# Side-chain replacements in a minibinder against UPF0235 protein E6J61_01705

The surface covered by the binder comprised one face of a helix near the target's C terminus, neighbouring strands and a short acidic loop. It belonged to UPF0235 protein E6J61_01705 from a Deltaproteobacteria bacterium, and the sequence used may represent one domain of that protein.

Target sequence: MGNDLELRIRAQPGARQTEVNGLHGELLKIRVRARAIEGAANEALLEFLADELQVPRGRCELVSGEKHREKRILVREAPRAHCESVLARWAAQGRTSS

Starting binder, 81 residues: SLEEIVREAERKYGLTIQVFREPKGKYSEVNIILYHKGRLVRLANYEVRSDEEAKKKIDELAKKQKKAIKEGKPFFSDANN

Co-folded model of the target and the binder:
């Protein structure tokens, strides 16, 4: 039985590649490879998170913030050990970004 | 020291706390990771200008997490909450 994970995201559209760019307060900053199109940026973000957390795309759902940079994403039945490892790595990466 | 601040907060709030500090000139970035019963429960990054400010941020975050645990709303939710 998995655990649900709720991520609070600050999305940064228009990036060359989708990648985590550290934290801002409690928000996970993610650069999104999309040309400021809200739908395309949202889909790119959801696909990225699904890949990183090793869950099926259908388990990732945009709960709020469809048209805003601050988004909430629900991940159903997240693999706990892997997700905790990924989240810890993301927190540590913030030390090296400009 | 920041290490002593972290240990005091761990005892006060019953959490395991990791803090990474990176100097950035006039300020430092602190990455704070909270664990409860071996589970990652909260992440944050703050810009701080002193150990006193870092202590304030750690205390505020830890207090918020203890409240979230009481209310069954951890950052990384599980089936029992």

At the outset, the binder's third strand supplied much of the interface. Its Leu43 rested on target Leu87, its Asn45 shared a backbone hydrogen bond with target Gly25, and its Arg42 formed a salt bridge with target Glu26. All structures were computed, and effects on binding were estimated from the modelled interfaces rather than measured. Every replacement was made in the binder, and each variant was compared with the baseline, the best design up to that point.

## 1. p.Phe75Leu

Predicted affinity was higher with p.Phe75Leu, in the binder's C-terminal loop, and this variant became the baseline. Phenylalanine had only grazed target Leu5, Glu6 and Leu87, whereas leucine settled against Leu5 and formed a backbone hydrogen bond with Glu6. Binder Glu29 and Asn45 also engaged target Arg95. The smaller side chain may have let the loop, as it then stood, approach the target strand.

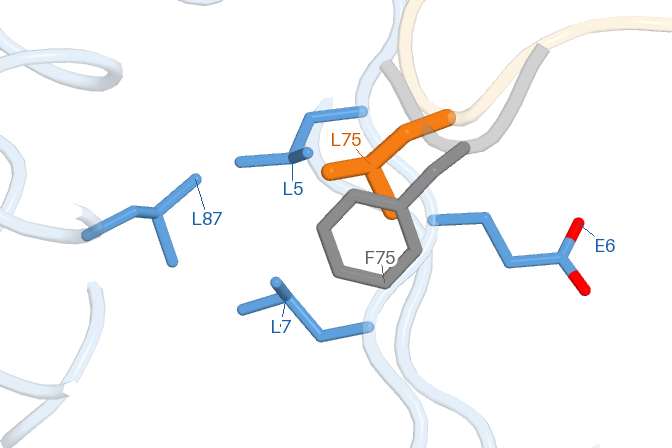
Binder p.Phe75Leu is shown with the old side chain in gray, the new one in orange, and target Leu5, Glu6, Leu7 and Leu87 in blue. Each close-up shows one of several predicted models, with close polar atoms joined by dashes; some don't hold up in repeat predictions, and the text doesn't count them.

## 2. p.Asp78Ser

The loop replacement p.Asp78Ser was expected to hurt and was not kept. Aspartate had no steady partner, and serine merely brushed target Asn3 and Asp4. Nearby, binder Leu75 lost its backbone bond to target Glu6 and binder Phe76 left target Leu87, suggesting a less well seated loop.

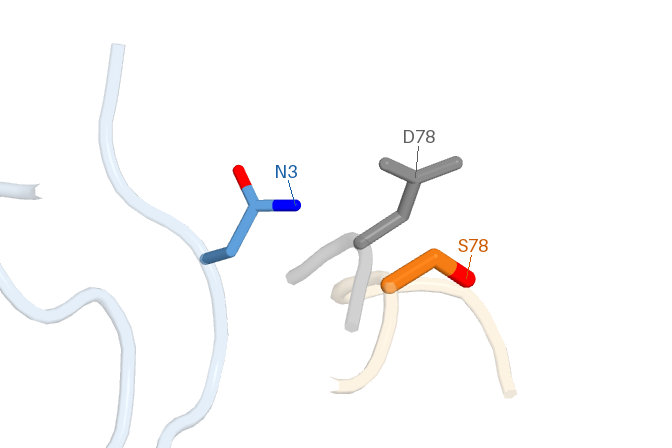
Binder p.Asp78Ser is shown with target Asn3.

## 3. p.Ala44Arg

With p.Ala44Arg in the third strand, predicted affinity was lower, so alanine stayed. Alanine had lightly touched target Leu23, Gly25 and Glu26. Arginine lay against Gly25, but binder Arg39, Leu40 and Leu43 lost contacts along the target helix. New contacts between the first strand and target Arg95 apparently did not compensate.

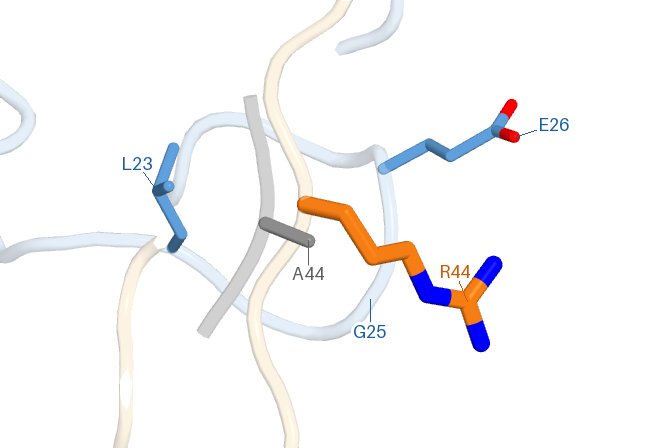
Binder p.Ala44Arg appears with target Leu23, Gly25 and Glu26.

## 4. p.Ile33Met

The second-strand replacement p.Ile33Met left predicted affinity essentially unchanged, and the baseline stood. Methionine covered target Ala88 and Ala91 just as isoleucine had, suggesting that either nonpolar side chain suited this patch. Salt bridges to target Glu84 and Arg95 disappeared elsewhere without evident cost.

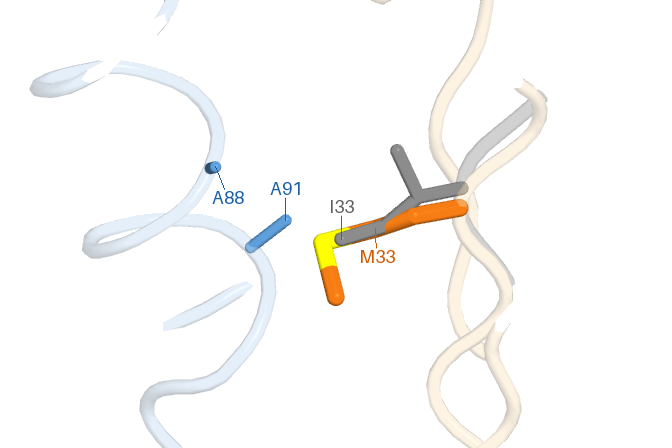
Binder p.Ile33Met is drawn with target Ala88 and Ala91.

## 5. p.Arg42Phe

The third-strand variant p.Arg42Phe was expected to be a weaker binder and was set aside. Arginine had formed a salt bridge with target Glu26, which an uncharged ring cannot reproduce. That loss was a plausible cause, although the variant could not be placed reliably on the target.

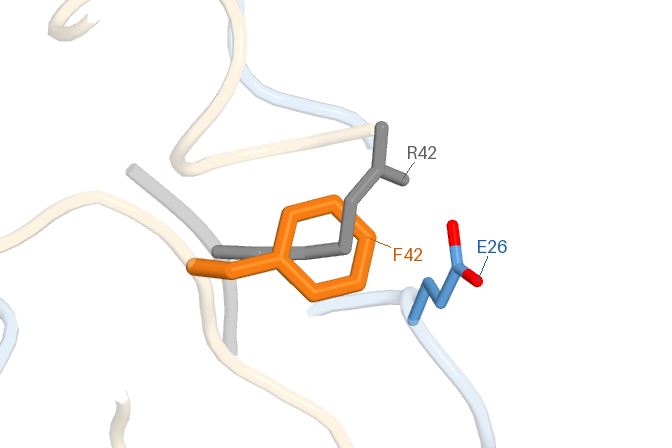
Binder p.Arg42Phe is shown with target Glu26.

## 6. p.Leu40Ile

Predicted affinity fell with p.Leu40Ile in the third strand, and leucine was retained. Leucine had contacted target Glu84 and Ala88, with its backbone hydrogen-bonded to Glu84. Isoleucine kept only the Ala88 contact, and the binder shifted, gaining a salt bridge from its Asp78 to target Arg8. Branching next to the backbone may have fitted poorly against the helix.

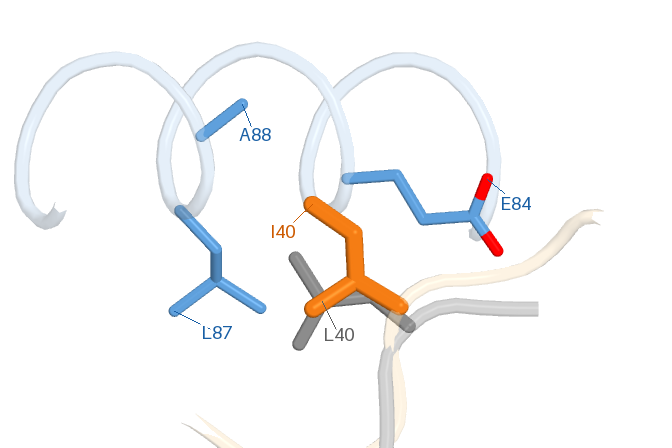
Binder p.Leu40Ile appears with target Glu84, Leu87 and Ala88.

## 7. p.Arg39Lys and p.Leu40Val

Together, p.Arg39Lys and p.Leu40Val in the third strand gave much lower predicted affinity, and neither was kept. Both original residues had engaged target Glu84, the arginine through a salt bridge. Although charge and nonpolar character were conserved, no dependable complex emerged. Shorter side chains may have fallen short of the helix, but their effects could not be separated.

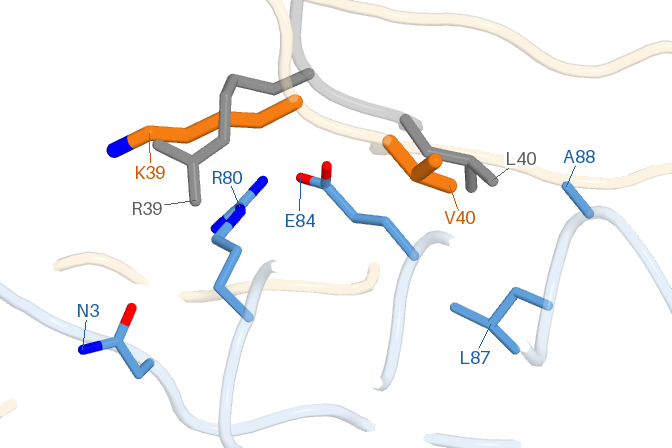
Binder p.Arg39Lys and p.Leu40Val are shown with target Arg80, Glu84, Leu87 and Ala88.

## 8. p.Ala44Lys

The third-strand replacement p.Ala44Lys was expected to hurt severely and was discarded. Alanine had sat at the edge of target Leu23, Gly25 and Glu26; with lysine, the binding arrangement became uncertain. Taken with the arginine variant, this suggested that long, positive side chains were unsuitable here despite the nearby acid.

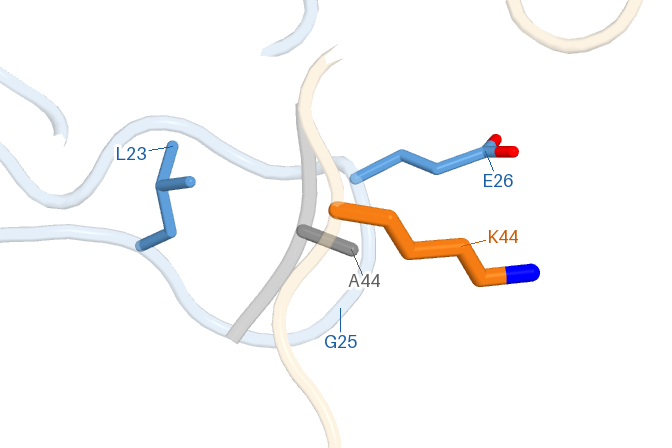
Binder p.Ala44Lys is drawn with target Leu23, Gly25 and Glu26.

## 9. p.Leu43Tyr

With p.Leu43Tyr in the third strand, predicted affinity was much higher, giving a new baseline. Leucine had reached target Leu87 and Ala91 on the helix. Tyrosine kept these and extended to target Leu23 and Leu28 on the strands, so its broad ring probably filled the nonpolar space between them better. Binder Asn31 also gained hydrogen bonds to the backbone of target Ala91 and Gln93, while binder Leu40 lost its bond to target Glu84.

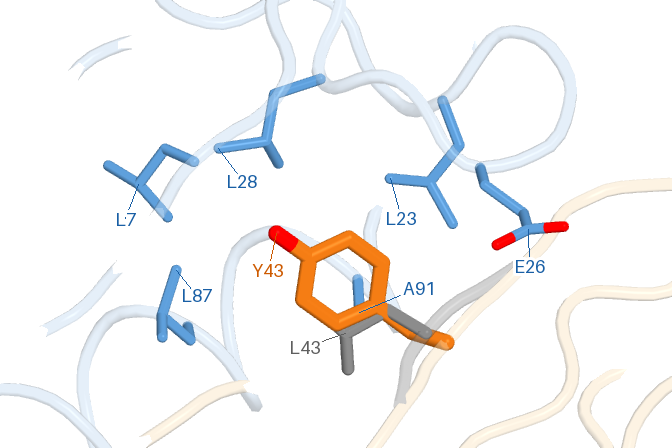
Binder p.Leu43Tyr is shown with target Leu23, Leu28, Leu87 and Ala91.

## 10. p.Leu40Tyr

The third-strand variant p.Leu40Tyr was expected to be a far weaker binder and was dropped. Leucine had nestled against target Glu84, Leu87 and Ala88, whereas the tyrosine variant had no trustworthy placement. Alongside the isoleucine result, this pointed to a site that favored leucine's particular shape.

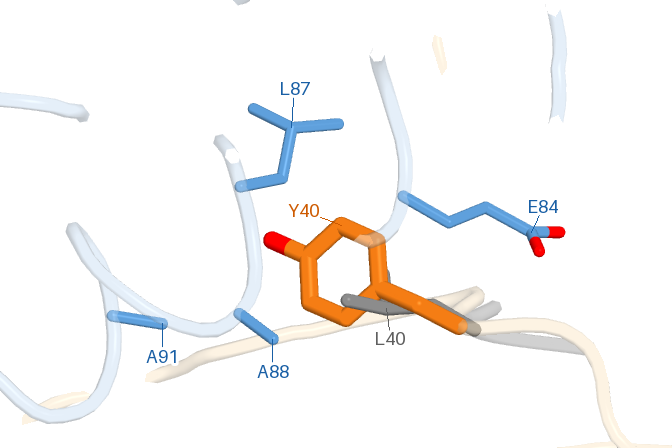
Binder p.Leu40Tyr is superimposed on the earlier design's pose, with target Glu84, Leu87, Ala88 and Ala91.

## 11. p.Ser77Phe and p.Asp78Ser

The loop replacements p.Ser77Phe and p.Asp78Ser were jointly expected to help, and both entered the baseline. Phe77 lay against target Leu5, Arg80 and Glu84. Position 78 gave up a hydrogen bond to target Asn3 and took over the backbone bond to target Asp4 from position 77. Likewise, the backbone bond to target Glu6 passed from binder Leu75 to Phe76.

The loop thus appeared to slide by one residue along the target strand. Serine alone had been unfavorable in an earlier baseline, which hinted that the ring mattered, but p.Ser77Phe was never tested separately.

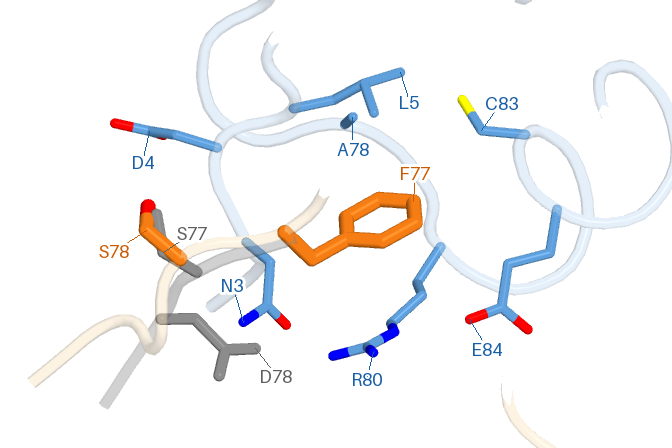
Binder p.Ser77Phe and p.Asp78Ser appear with target Asn3, Asp4, Leu5, Arg80 and Glu84.

## 12. p.Tyr43Arg and p.Phe77Leu

Predicted affinity dropped sharply with p.Tyr43Arg in the third strand and p.Phe77Leu in the loop, so both rings stayed. Tyrosine had covered target Leu23, Leu87 and Ala91, and phenylalanine target Leu5, Arg80 and Glu84. No credible complex was obtained. A charge in the nonpolar patch, reduced loop packing or both could have been responsible.

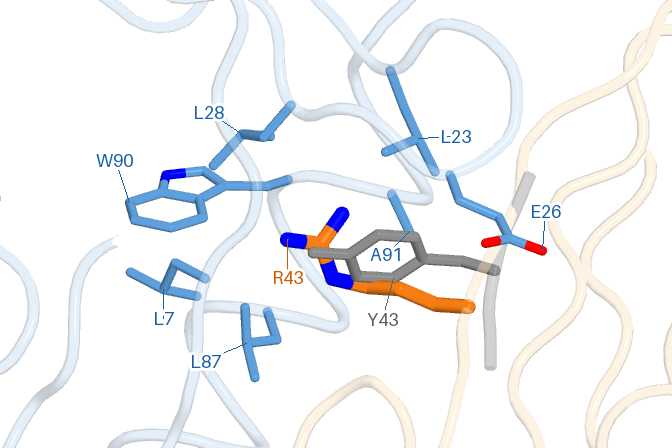
Binder p.Tyr43Arg is drawn with target Leu23, Leu28, Leu87 and Ala91.

## 13. p.Lys64Ile and p.Phe77Asp

Combining p.Lys64Ile in the second helix with p.Phe77Asp in the loop was expected to hurt greatly, and the baseline held. Lysine's salt bridge to target Glu26 and the ring's packing both vanished, and neither new residue found a steady partner. The binder shifted and lost its backbone bonds to target Asp4 and Glu6. Aspartate was plausibly ill suited beside target Leu5 and Glu84, though its share of the effect was unknown.

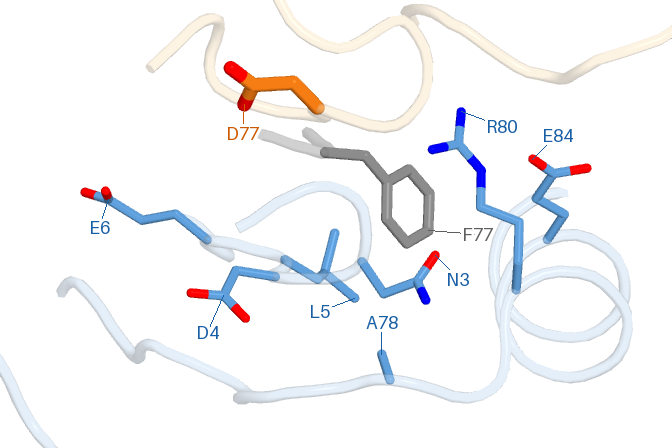
Binder p.Phe77Asp is shown with target Asp4, Leu5, Glu6, Arg80 and Glu84.

## 14. p.Ala44Lys

On the current baseline, p.Ala44Lys gave far lower predicted affinity and was again rejected. This third-strand alanine now rested directly on target Glu26, and with lysine the binder's position was once more unresolved. The intervening replacements had apparently made no room for a long, charged side chain.

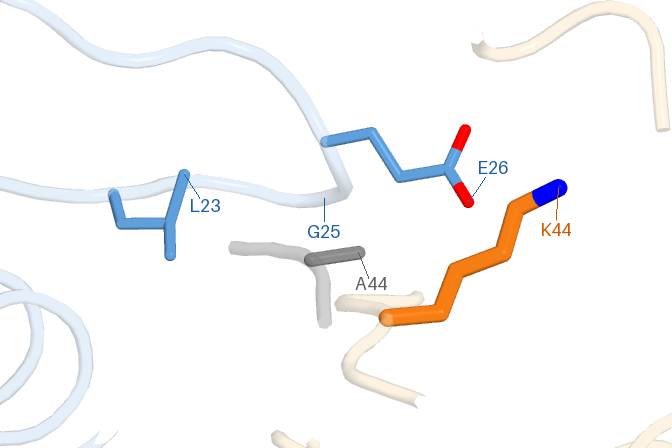
Binder p.Ala44Lys appears with target Leu23, Gly25 and Glu26.

## 15. p.Asn31Asp and p.Lys64Asn

The variant carrying p.Asn31Asp in the second strand and p.Lys64Asn in the second helix was expected to be a much weaker binder and was not adopted. Asn31 had hydrogen-bonded to the backbone of target Ala91 and Gln93, and Lys64 had paired with target Glu26. The new complex could not be modelled with confidence. Aspartate lacks the amide's hydrogen-bond donor and asparagine lacks lysine's charge, so either loss might have mattered.

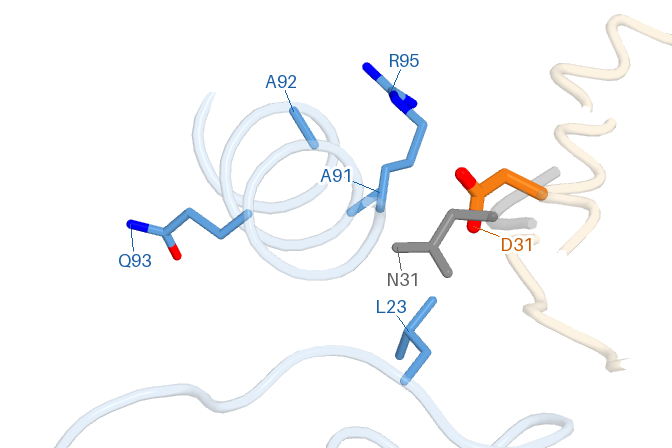
Binder p.Asn31Asp is drawn with target Ala91, Ala92, Gln93 and Arg95.

## 16. p.Ser78Lys

Predicted affinity was about the same with p.Ser78Lys in the loop, and serine remained. Lysine preserved the backbone bond to target Asp4 and added packing and a salt bridge with target Glu6. These gains brought no clear benefit, perhaps because exposed charges already interact well with water.

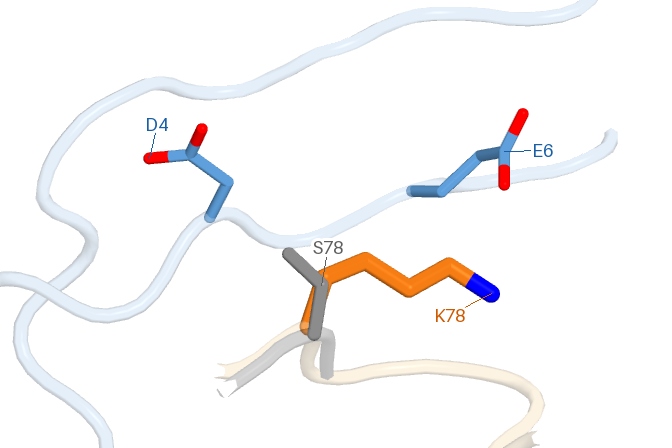
Binder p.Ser78Lys is shown with target Asp4 and Glu6.

## 17. p.Leu75Met and p.Ala79Ser

The loop pair p.Leu75Met and p.Ala79Ser was expected neither to help nor to hurt and was not carried forward. Methionine leaned on target Glu26, which leucine had only skimmed, while position 79 stayed in marginal contact with target Asn3. Binder Phe76 gained contact with target Leu87 as binder Ala44 lost it with target Glu26, possibly an even exchange.

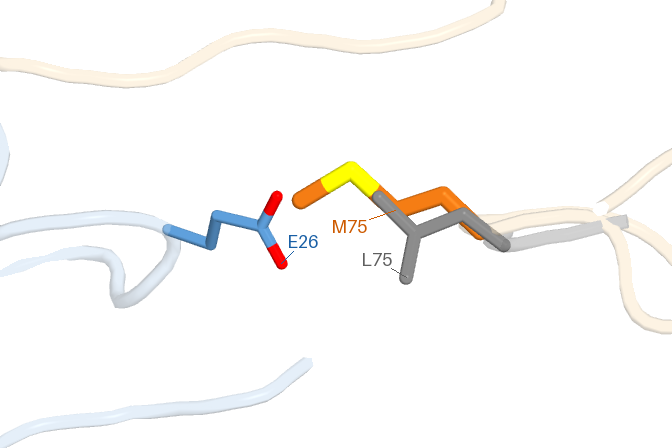
Binder p.Leu75Met appears with target Glu26.

## 18. p.Leu75Phe and p.Asn80Asp

With p.Leu75Phe and p.Asn80Asp in the loop, the variant was expected to be a stronger binder and became the baseline. Both outgoing residues had made only glancing contacts. Phe75 lay against target Arg8 and Glu26, its backbone hydrogen-bonded to Arg8, and binder Asp80 formed a salt bridge with target Arg80. Neither replacement could be credited alone. Phenylalanine had different partners here than in the starting design, probably because the loop had since moved.

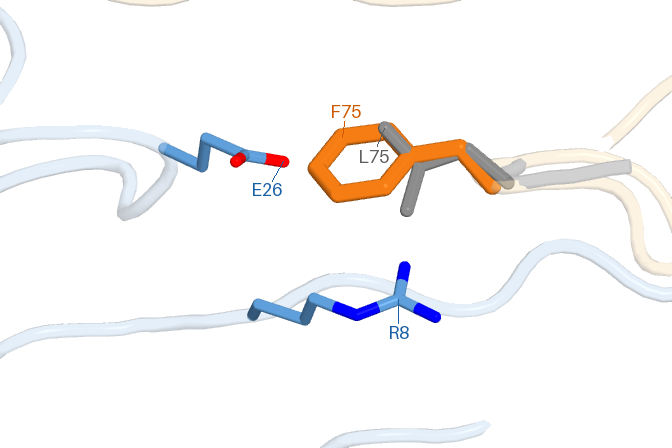
Binder p.Leu75Phe is drawn with target Arg8 and Glu26.

## 19. p.Phe75Val

Predicted affinity was lower with p.Phe75Val in the loop, so phenylalanine was kept. Valine lost the contacts with target Arg8 and Glu26 and scarcely reached target Glu6. Since binder Asp80 was unchanged, this supported a contribution from the ring in the rearranged loop.

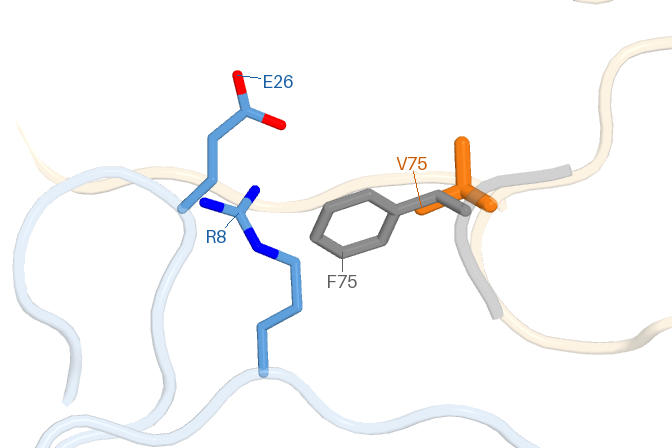
Binder p.Phe75Val is shown with target Arg8 and Glu26.

## The resulting design and the target's preferences

The best design overall was variant 18, with much higher predicted affinity than the start. It carried p.Leu43Tyr, p.Ser77Phe, p.Asp78Ser and p.Asn80Asp, position 75 having returned to phenylalanine.

Final sequence: SLEEIVREAERKYGLTIQVFREPKGKYSEVNIILYHKGRLVRYANYEVRSDEEAKKKIDELAKKQKKAIKEGKPFFFSADN

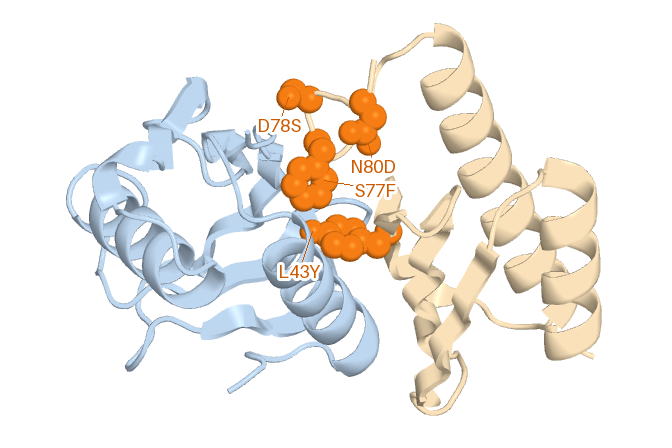
The whole final complex is shown with the target in pale blue, the binder in pale orange and side chains that differ from the start as orange spheres.

The predictions favored a largely nonpolar centre, with binder Tyr43 spanning target Leu23, Leu87 and Ala91, and binder Leu40 fitted against the helix. In the binder's loop, they favored Phe77 over target Leu5, together with backbone pairing from positions 76 and 78 to target Glu6 and Asp4. The preference at position 75 depended on context: leucine did better in the starting loop, while phenylalanine outperformed valine in the rearranged one.

Around this centre, the favored design matched binder Arg42 and Lys64 to target Glu26, binder Arg39 to target Glu84, binder Asp80 to target Arg80, and the binder's Asn31 amide to the backbone of target Ala91. Of these binder residues, only Arg42 was tested alone.

The predictions argued against long, positive side chains at binder position 44, isoleucine or tyrosine at 40, and phenylalanine at 42. Charged residues at 43 or 77 also fared poorly, though only paired replacements tested them. An added salt bridge was not in itself enough to raise predicted affinity.